Designing an antibody against an acidic surface of chorismate mutase

This site on a bacterial chorismate mutase posed a problem of mixed chemistry. Its helices and an adjoining loop displayed leucine, valine, isoleucine and methionine among many aspartates and glutamates. Covering hydrophobic side chains is generally favorable, but stripping water from a nearby carboxylate is costly unless it receives a new polar partner. All structures and binding effects described here were computed, and none was measured.

The target sequence was: MPTDDDTERARSLLAGMRASIDNIDAAIVYMLTERFRCTETVSRLKAEHDLPSADLVREAEQADRLRGLADEAGFSPDFAEAYLRFVIDHVMRHHDAIAAGETGVDLVRRSEHHHPNAI

The starting antibody Fv was: VH: QVQLVESGPALVKPTQTLTLTCSFSGFSLNTKDVILSWIRQPPGKALEWLALILSKGSKYYSSSLKTRLTISKDTSKSQVVLTMTNMDPVDTATYYCARITKDKEKGAFGIDLWGRGTLVTVSS VL: QPVLTQPPSASGTPGQRVTISCSGSSSYIGSSTISWYQQVPGTAPKLLIYGDKYRASGVPDRFSGSKSATSASLAISGLQSEDEADYYCAAIGSPFYDPVVFGGGTKLTVL

Predicted starting complex, target first:
């Protein structure tokens, strides 16, 4: 049976795990932000240089790489791929809403310090 | 010569599994910019993409049909095989094997080679 | 998944210019490349245009393709009786959604 000391140690462990989750969530938000900035820059470069909008083989290689990373980490490859699909799908819906005049705000605030040469 | 030839049954009963084979010649799937795909067309209706397989073996399926489809390849036999489970009369269609290739200069993909198609009728 | 919309039919007389549209969401059209296919009844489709605007080998220069923010267009100038066929657009894009999607097709009648 747990004692009061056992319960207090459990509460301390839970607090530590919660703090770790909060830090991880923050990191996820920053990584997503930078990912969106990179994909926006790639889109602008493709349009500027008259490059094709899509490359099915290279995008399939990206999906395979993501699945491989998930497998190495002990995470579901199917879930990892679904995550990426959700991210891409949500960005496309946001861009469609902007094009239709339904919102006036980009998903990511633009920064002049973030102009990577992706080509 | 470069060609794709579909083979399989012309008549399938409801609930049965359809197996179609695409035999290709005159090109290799070892080139990463070459993809084989299955596309169907019910009589009098639009083209519908089903599945594709890349040279490295990655497989992709129509989101509406993915639980019923399996695609595989055997490069030693120059064949790609499609299996579709739980056939229904609405699946009656001409089934095409098709090649998707990338223009190396332009960087763009197109479905540049089609088989003649094979009609599969699903009827009791 | 994104839907490509084509008019079900189009018509013209010999010598005229006809356009066939293919509409979709702005982001889907922008993240895909559009190709066009001609299908004479009873035959397999034939590639006309790929990469939004490039003619396939052997396709006459009276066929042309273009793409805007929300749509793609196939134009046929100098219409001929043998152009009577079904025309399909297709988007070829990312494997993170259906990598190949066809429009509903347009039946072109030459009057």

Residues are numbered sequentially along each chain, not by an antibody convention. Binder residues are marked heavy or light, and unmarked residues belong to the target. Each round edited the running best, which at first was the starting design.

In round 1, heavy Ser58 to Thr, heavy Tyr60 to Trp, light Tyr28 to Gln and light Ser94 to Gly left predicted binding about unchanged. In CDR-H2, the threonine kept a hydrogen bond to Asp64, and the tryptophan extended packing from Ala60 to Leu56 and Glu59. In CDR-L1, the glutamine gave up the tyrosine's packing against Met92, and nearby serines lost hydrogen bonds. Gains and losses may have cancelled, and the edits were not kept.

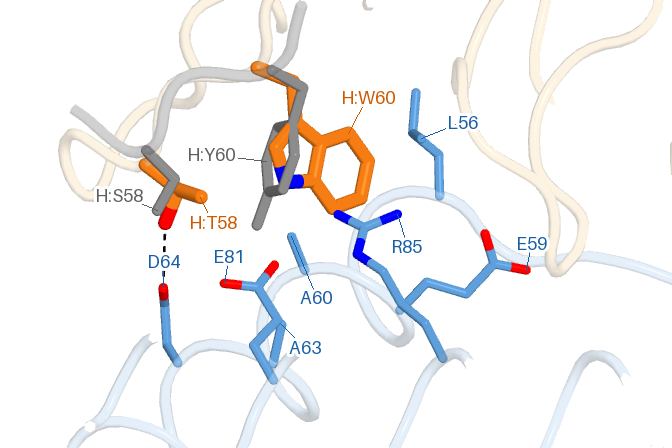
Heavy Tyr60 to Trp and heavy Ser58 to Thr near Leu56, Glu59, Ala60 and Asp64, with old side chains gray, new ones orange and target residues blue. Here and below, any dashes link polar atoms that lie close in one sampled model; a bond that most other predictions lack is treated as absent in the text.

In round 2, heavy Lys102 to Asn, light Gly30 to Lys, light Gly93 to Leu and light Pro95 to Tyr produced far looser predicted binding than the running best. Heavy Lys102 in CDR-H3 had formed a salt bridge with Asp55, and light Pro95 in CDR-L3 had rested against Leu56, Glu59 and Ala60. The variant could not be placed reliably, so lost charge pairing and crowding were only possible causes. It was dropped.

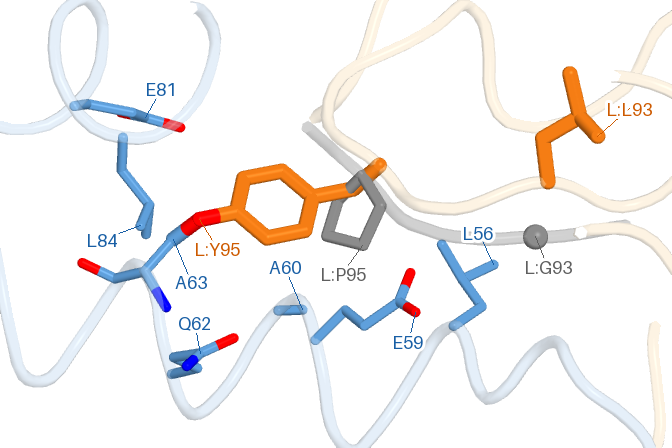
Light Pro95 to Tyr and light Gly93 to Leu, with target Leu56, Glu59 and Ala60.

Introduced in round 3, heavy Asp33 to Phe, heavy Gly107 to Phe, light Gly93 to Lys and light Tyr97 to Lys produced a loss in predicted binding. Light Tyr97 had covered Ile88 and Met92, while the other positions only grazed the target. No dependable structure emerged, though lysine seemed a poor match for that hydrophobic patch. The starting design stayed.

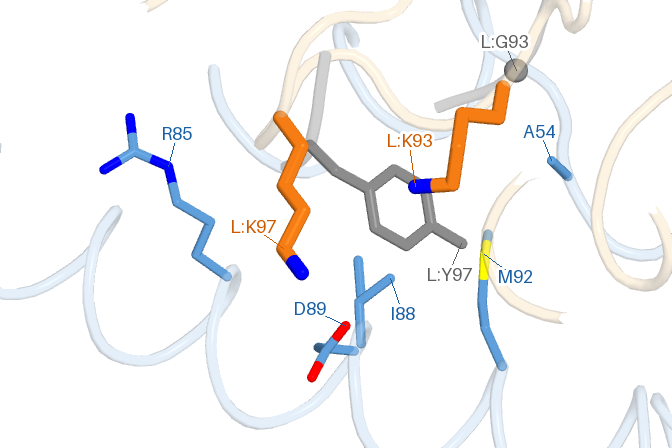
Light Gly93 to Lys and light Tyr97 to Lys, with target Ala54, Ile88 and Met92.

Judged against the running best in round 4, light Ser31 to Phe, light Ser94 to Tyr and light Tyr97 to Phe conferred improved predicted binding. Where light Ser31 in CDR-L1 had hardly reached the target, phenylalanine lay against Val91, Met92, His95 and Ile119. In CDR-L3, light Tyr94 lost a backbone hydrogen bond to Glu59, and light Phe97 shifted to Asp89. The added hydrophobic burial plausibly helped, although no edit was tested alone. All three were carried forward.

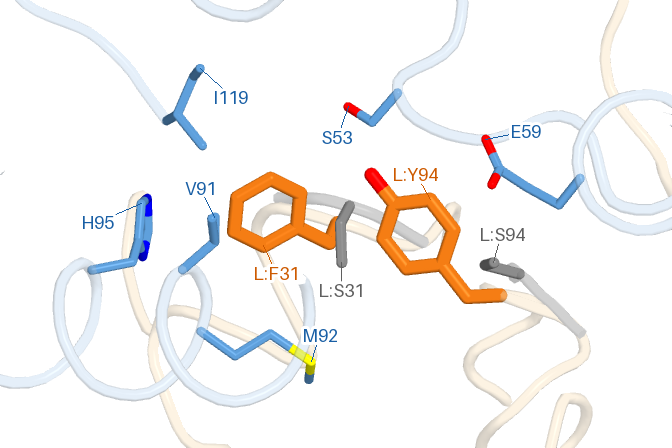
Light Ser31 to Phe and light Ser94 to Tyr, with target Glu59, Val91, Met92 and His95.

In round 5, light Ser27 to Thr, light Gly30 to Asp and light Pro99 to Met weakened predicted binding. Light Ser27 in CDR-L1 had hydrogen bonded to Asp96, the light Gly30 backbone had bonded to Ser53, and light Pro99 had touched Leu56. Repulsion between the new aspartate and Asp96 was conceivable, but there was no trustworthy model to check. The edits were discarded.

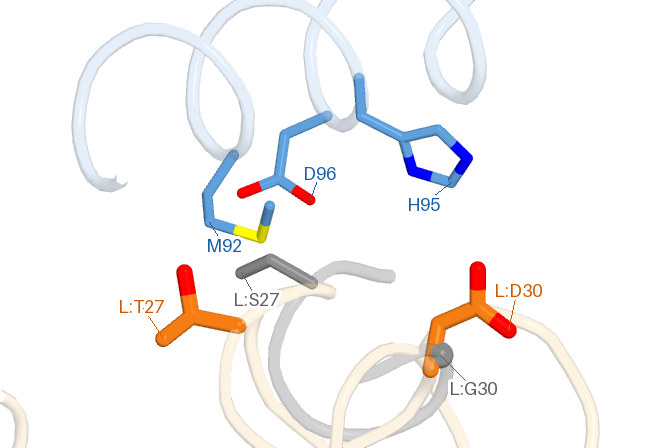
Light Ser27 to Thr and light Gly30 to Asp, with target Met92, His95 and Asp96.

In round 6, light Ser27 to Thr and light Tyr94 to Phe produced looser predicted binding than the running best. The threonine still touched Met92 but lost the serine's hydrogen bonds to Asp96, and light Ser26 lost its backbone bond there. The phenylalanine gained contacts with Glu59 and Met92, which suggested that extra packing did not repay the lost polar bonds. Neither edit was kept.

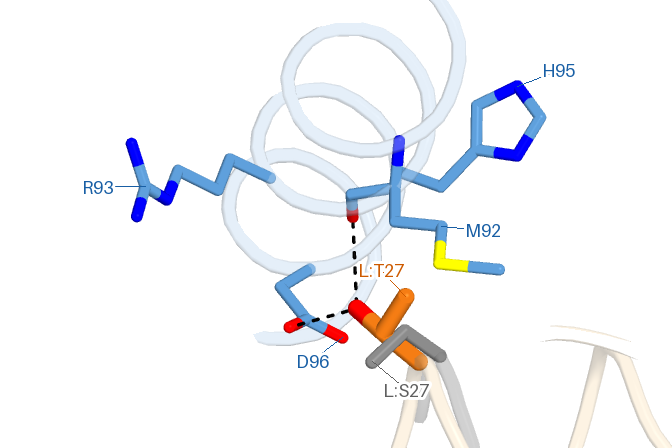
Light Ser27 to Thr, with target Met92, Arg93 and Asp96.

Introduced in round 7, light Ser32 to Thr, light Lys53 to Ile and light Phe97 to Leu produced a loss in computed binding. The threonine remained peripheral, the isoleucine removed a CDR-L2 salt bridge to Asp50, and the leucine gave up the ring's packing against Asp89. Either loss could have mattered, and the round 4 design stayed.

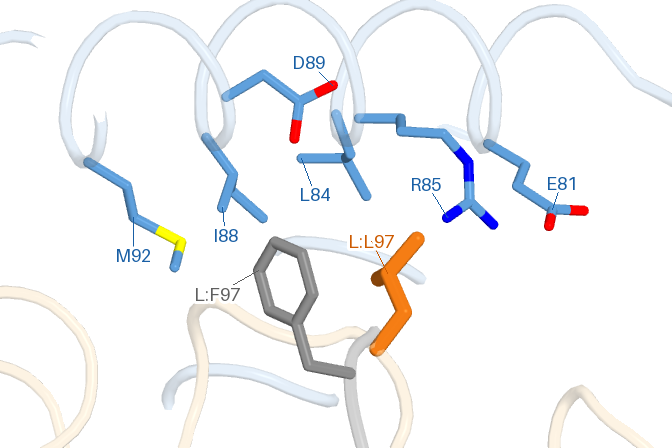
Light Phe97 to Leu, with target Arg85, Ile88 and Asp89.

Judged against the running best in round 8, heavy Ile35 to Phe, heavy Phe109 to Gly, light Ser27 to Asn and light Pro99 to Ala conferred greatly diminished predicted binding. Heavy Ile35 and light Pro99 had both contacted Leu56, heavy Phe109 had covered Asp55 and Val57, and light Ser27 had bonded to Asp96. Reshaping so much packing probably spoiled the fit, but the new geometry was too uncertain to tell. The edits were dropped.

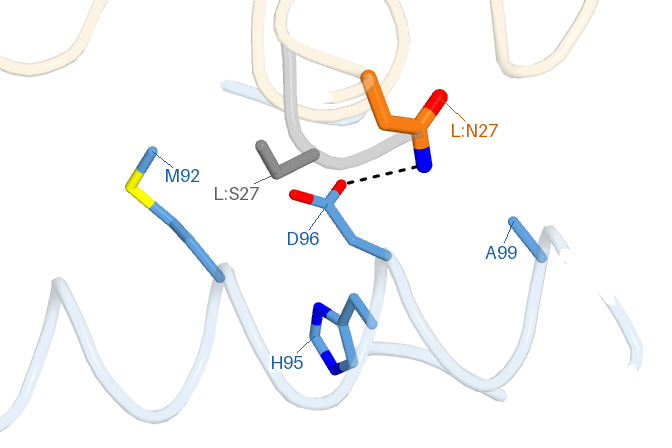
Light Ser27 to Asn, with target Met92, His95 and Asp96.

In round 9, light Gly30 to Arg and light Phe31 to His strengthened predicted binding. The arginine kept the backbone bond to Ser53, reached Ala99 and formed a salt bridge with Asp96. The histidine let go of Val91 and Ile119 but still lay against Met92 and His95, and it hydrogen bonded to Asp96. These new partners for the carboxylate apparently outweighed the bonds that light Ser26 lost to it. Both edits were carried forward.

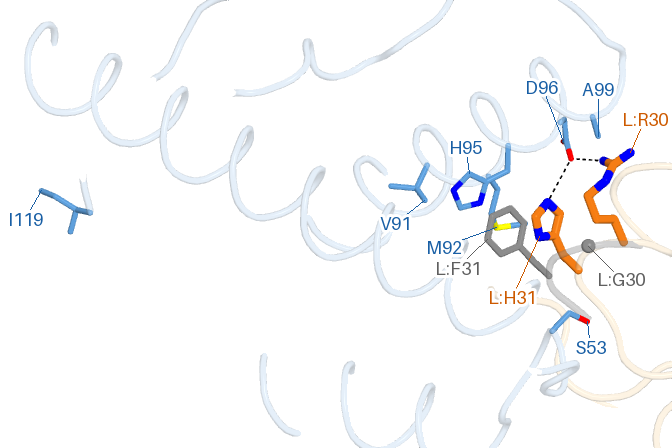
Light Phe31 to His and light Gly30 to Arg, with target Ser53, Met92, His95 and Asp96.

Introduced in round 10, heavy Thr101 to Pro, heavy Lys106 to His, light His31 to Ser and light Ala56 to Pro produced a loss in predicted binding. Only light His31 had made substantial contact. Serine lost its packing and its bond to Asp96, and the light Arg30 salt bridge also vanished. This pointed to CDR-L1, although the prolines might have altered loop shape. The round 9 design stayed.

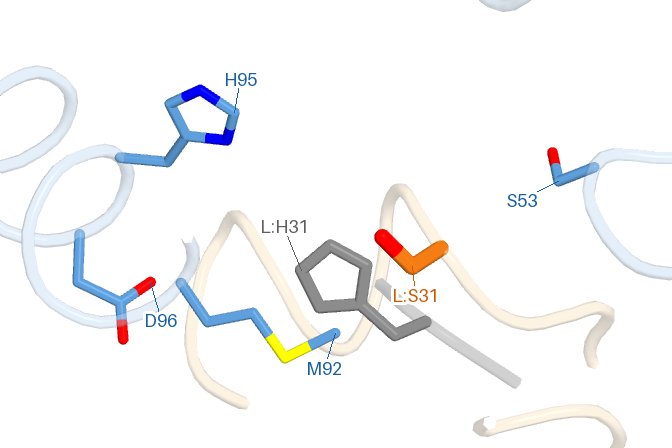
Light His31 to Ser, with target Met92, His95 and Asp96.

Judged against the running best in round 11, heavy Lys32 to Arg, light Ser27 to Lys, light Thr33 to Asp and light Phe96 to Ile conferred improved predicted binding. Light Lys27 traded a hydrogen bond to Asp96 for a salt bridge with Asp89 and packing against Met92. Light Asp33, a good hydrogen bond acceptor, engaged the backbone of Ser53 and Ala54. Heavy Arg32 in CDR-H1 kept a salt bridge to Glu61 and added contact with Val57, while light Ile96 left Ile88 for Glu81 and made a backbone bond to Arg85. Heavy Tyr60 also gained hydrogen bonds to Ala60 and Asp64. Credit could not be divided, and all four edits were carried forward.

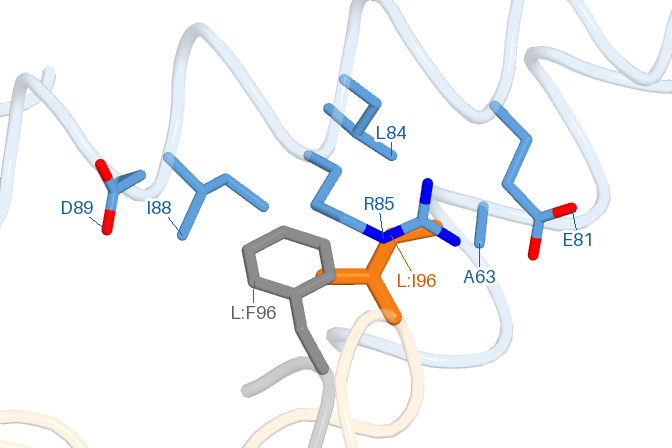
Light Phe96 to Ile, with target Glu81, Arg85 and Ile88.

In round 12, heavy Lys102 to Tyr, light Ser26 to Lys, light Lys27 to Arg and light Phe97 to His greatly weakened predicted binding. The salt bridges to Asp55 and Asp89 disappeared, as did the light Ser26 bond to Asp96. Light Arg27 paired with Asp96 but sat near the like charge of Arg93. Histidine abandoned the surface that light Phe97 had by then come to cover: Arg85, Ile88, Asp89 and Met92. Several losses probably added up, and nothing was kept.

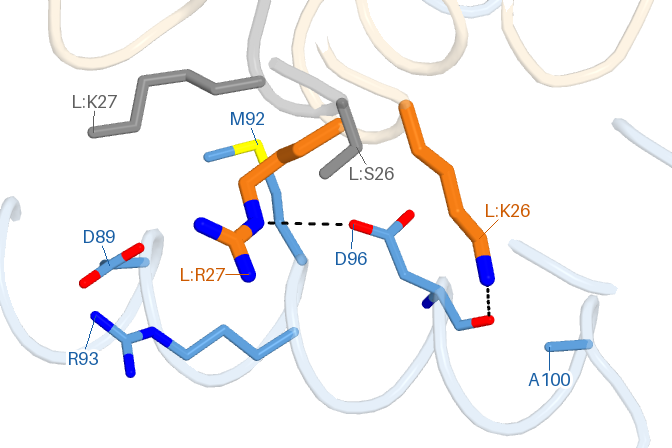
Light Lys27 to Arg and light Ser26 to Lys, with target Asp89, Arg93 and Asp96.

In round 13, heavy Leu54 to Ala, light Tyr54 to Arg and light Tyr94 to Trp produced predicted binding roughly equivalent to that of the running best. The alanine lost contact with Val57, and the arginine lost a marginal touch on Asp50. The tryptophan covered Ala54, Glu59, Ile88 and Met92, as the tyrosine did by this stage. These positions seemed tolerant, but the round 11 design stayed.

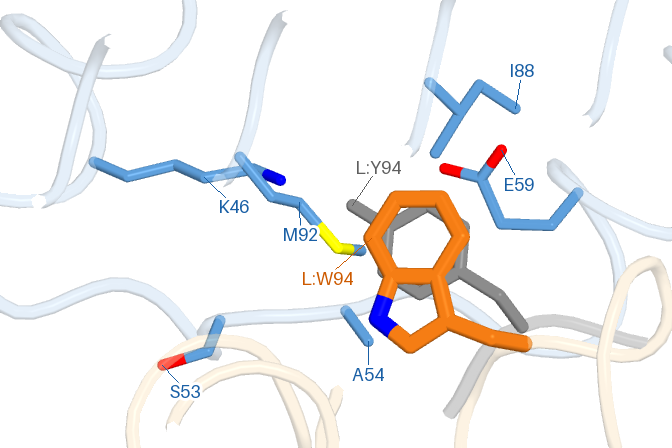
Light Tyr94 to Trp, with target Ala54, Glu59, Ile88 and Met92.

Introduced in round 14, heavy Arg32 to Lys and light His31 to Ser produced a loss in modelled binding. The lysine preserved the arginine's contacts, whereas the serine still touched Met92 but lost the hydrogen bonds to its backbone and to Asp96. As in round 10, the light Arg30 salt bridge broke, suggesting that histidine helped position its neighbor. Both edits were discarded.

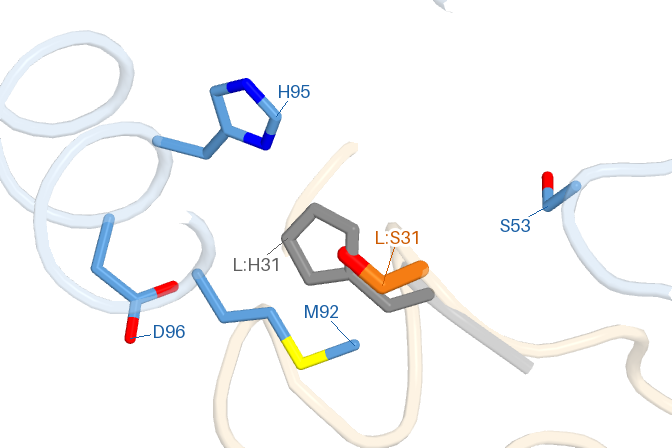
Light His31 to Ser, with target Ser53, Met92 and Asp96.

Judged against the running best in round 15, light Lys27 to Pro and light His31 to Gln conferred greatly diminished predicted binding. Proline removed the Asp89 salt bridge and the packing against Met92, and may have distorted CDR-L1. Glutamine touched Met92 without reproducing the histidine's hydrogen bonds. Neither was kept.

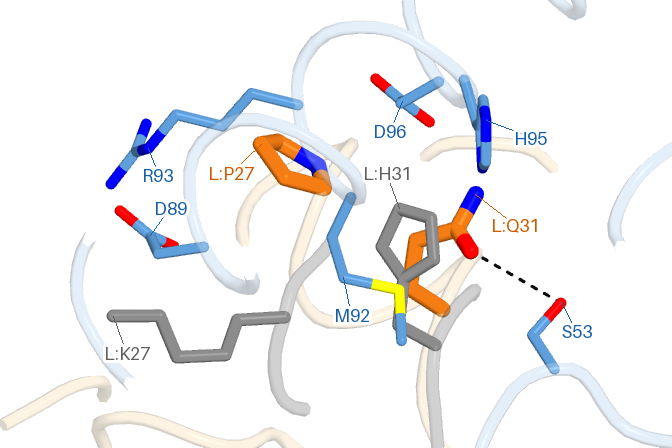
Light His31 to Gln and light Lys27 to Pro, with target Asp89, Met92 and Asp96.

The best design overall came from round 11 and combined the edits of rounds 4, 9 and 11. It was predicted to bind far better than the start, with moderate confidence in its modelled interface.

Its sequence was: VH: QVQLVESGPALVKPTQTLTLTCSFSGFSLNTRDVILSWIRQPPGKALEWLALILSKGSKYYSSSLKTRLTISKDTSKSQVVLTMTNMDPVDTATYYCARITKDKEKGAFGIDLWGRGTLVTVSS VL: QPVLTQPPSASGTPGQRVTISCSGSSKYIRHSDISWYQQVPGTAPKLLIYGDKYRASGVPDRFSGSKSATSASLAISGLQSEDEADYYCAAIGYPIFDPVVFGGGTKLTVL

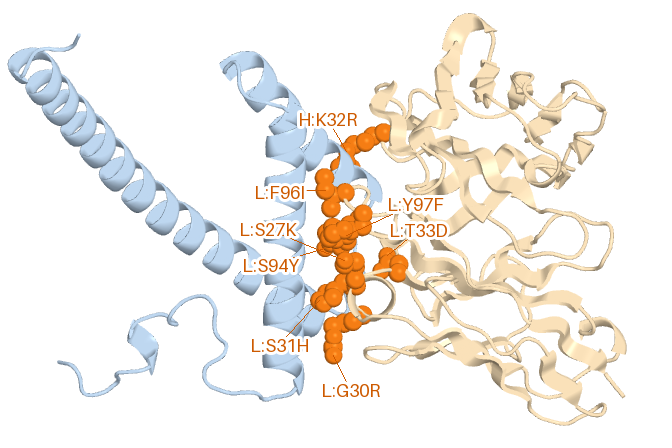
The whole final complex, with the target pale blue, the binder pale orange and side chains that differ from the start as orange spheres.

Although edits always came in groups, the predictions broadly favored well-placed partners for the target's carboxylates: light Lys27 for Asp89, light Arg30 and light His31 for Asp96, light Lys53 for Asp50, heavy Lys102 for Asp55 and a basic residue at heavy 32 for Glu61. Light Asp33 and heavy Tyr60 supplied further hydrogen bonds. The predictions also favored hydrophobic cover, with heavy Ile35, heavy Phe109 and light Pro95 around Leu56 and Val57, and with light Phe97 and tyrosine or tryptophan at light 94 over Ile88 and Met92.

Positive charge alone was not enough, since variants with lysine at light 26, 30, 93 or 97 all had poorer predicted binding. The predictions disfavored sets of edits that put bulk at light Gly93, removed light His31, replaced light Phe97 with leucine or histidine, disrupted the packing around Leu56, or took a salt bridge away from a target aspartate.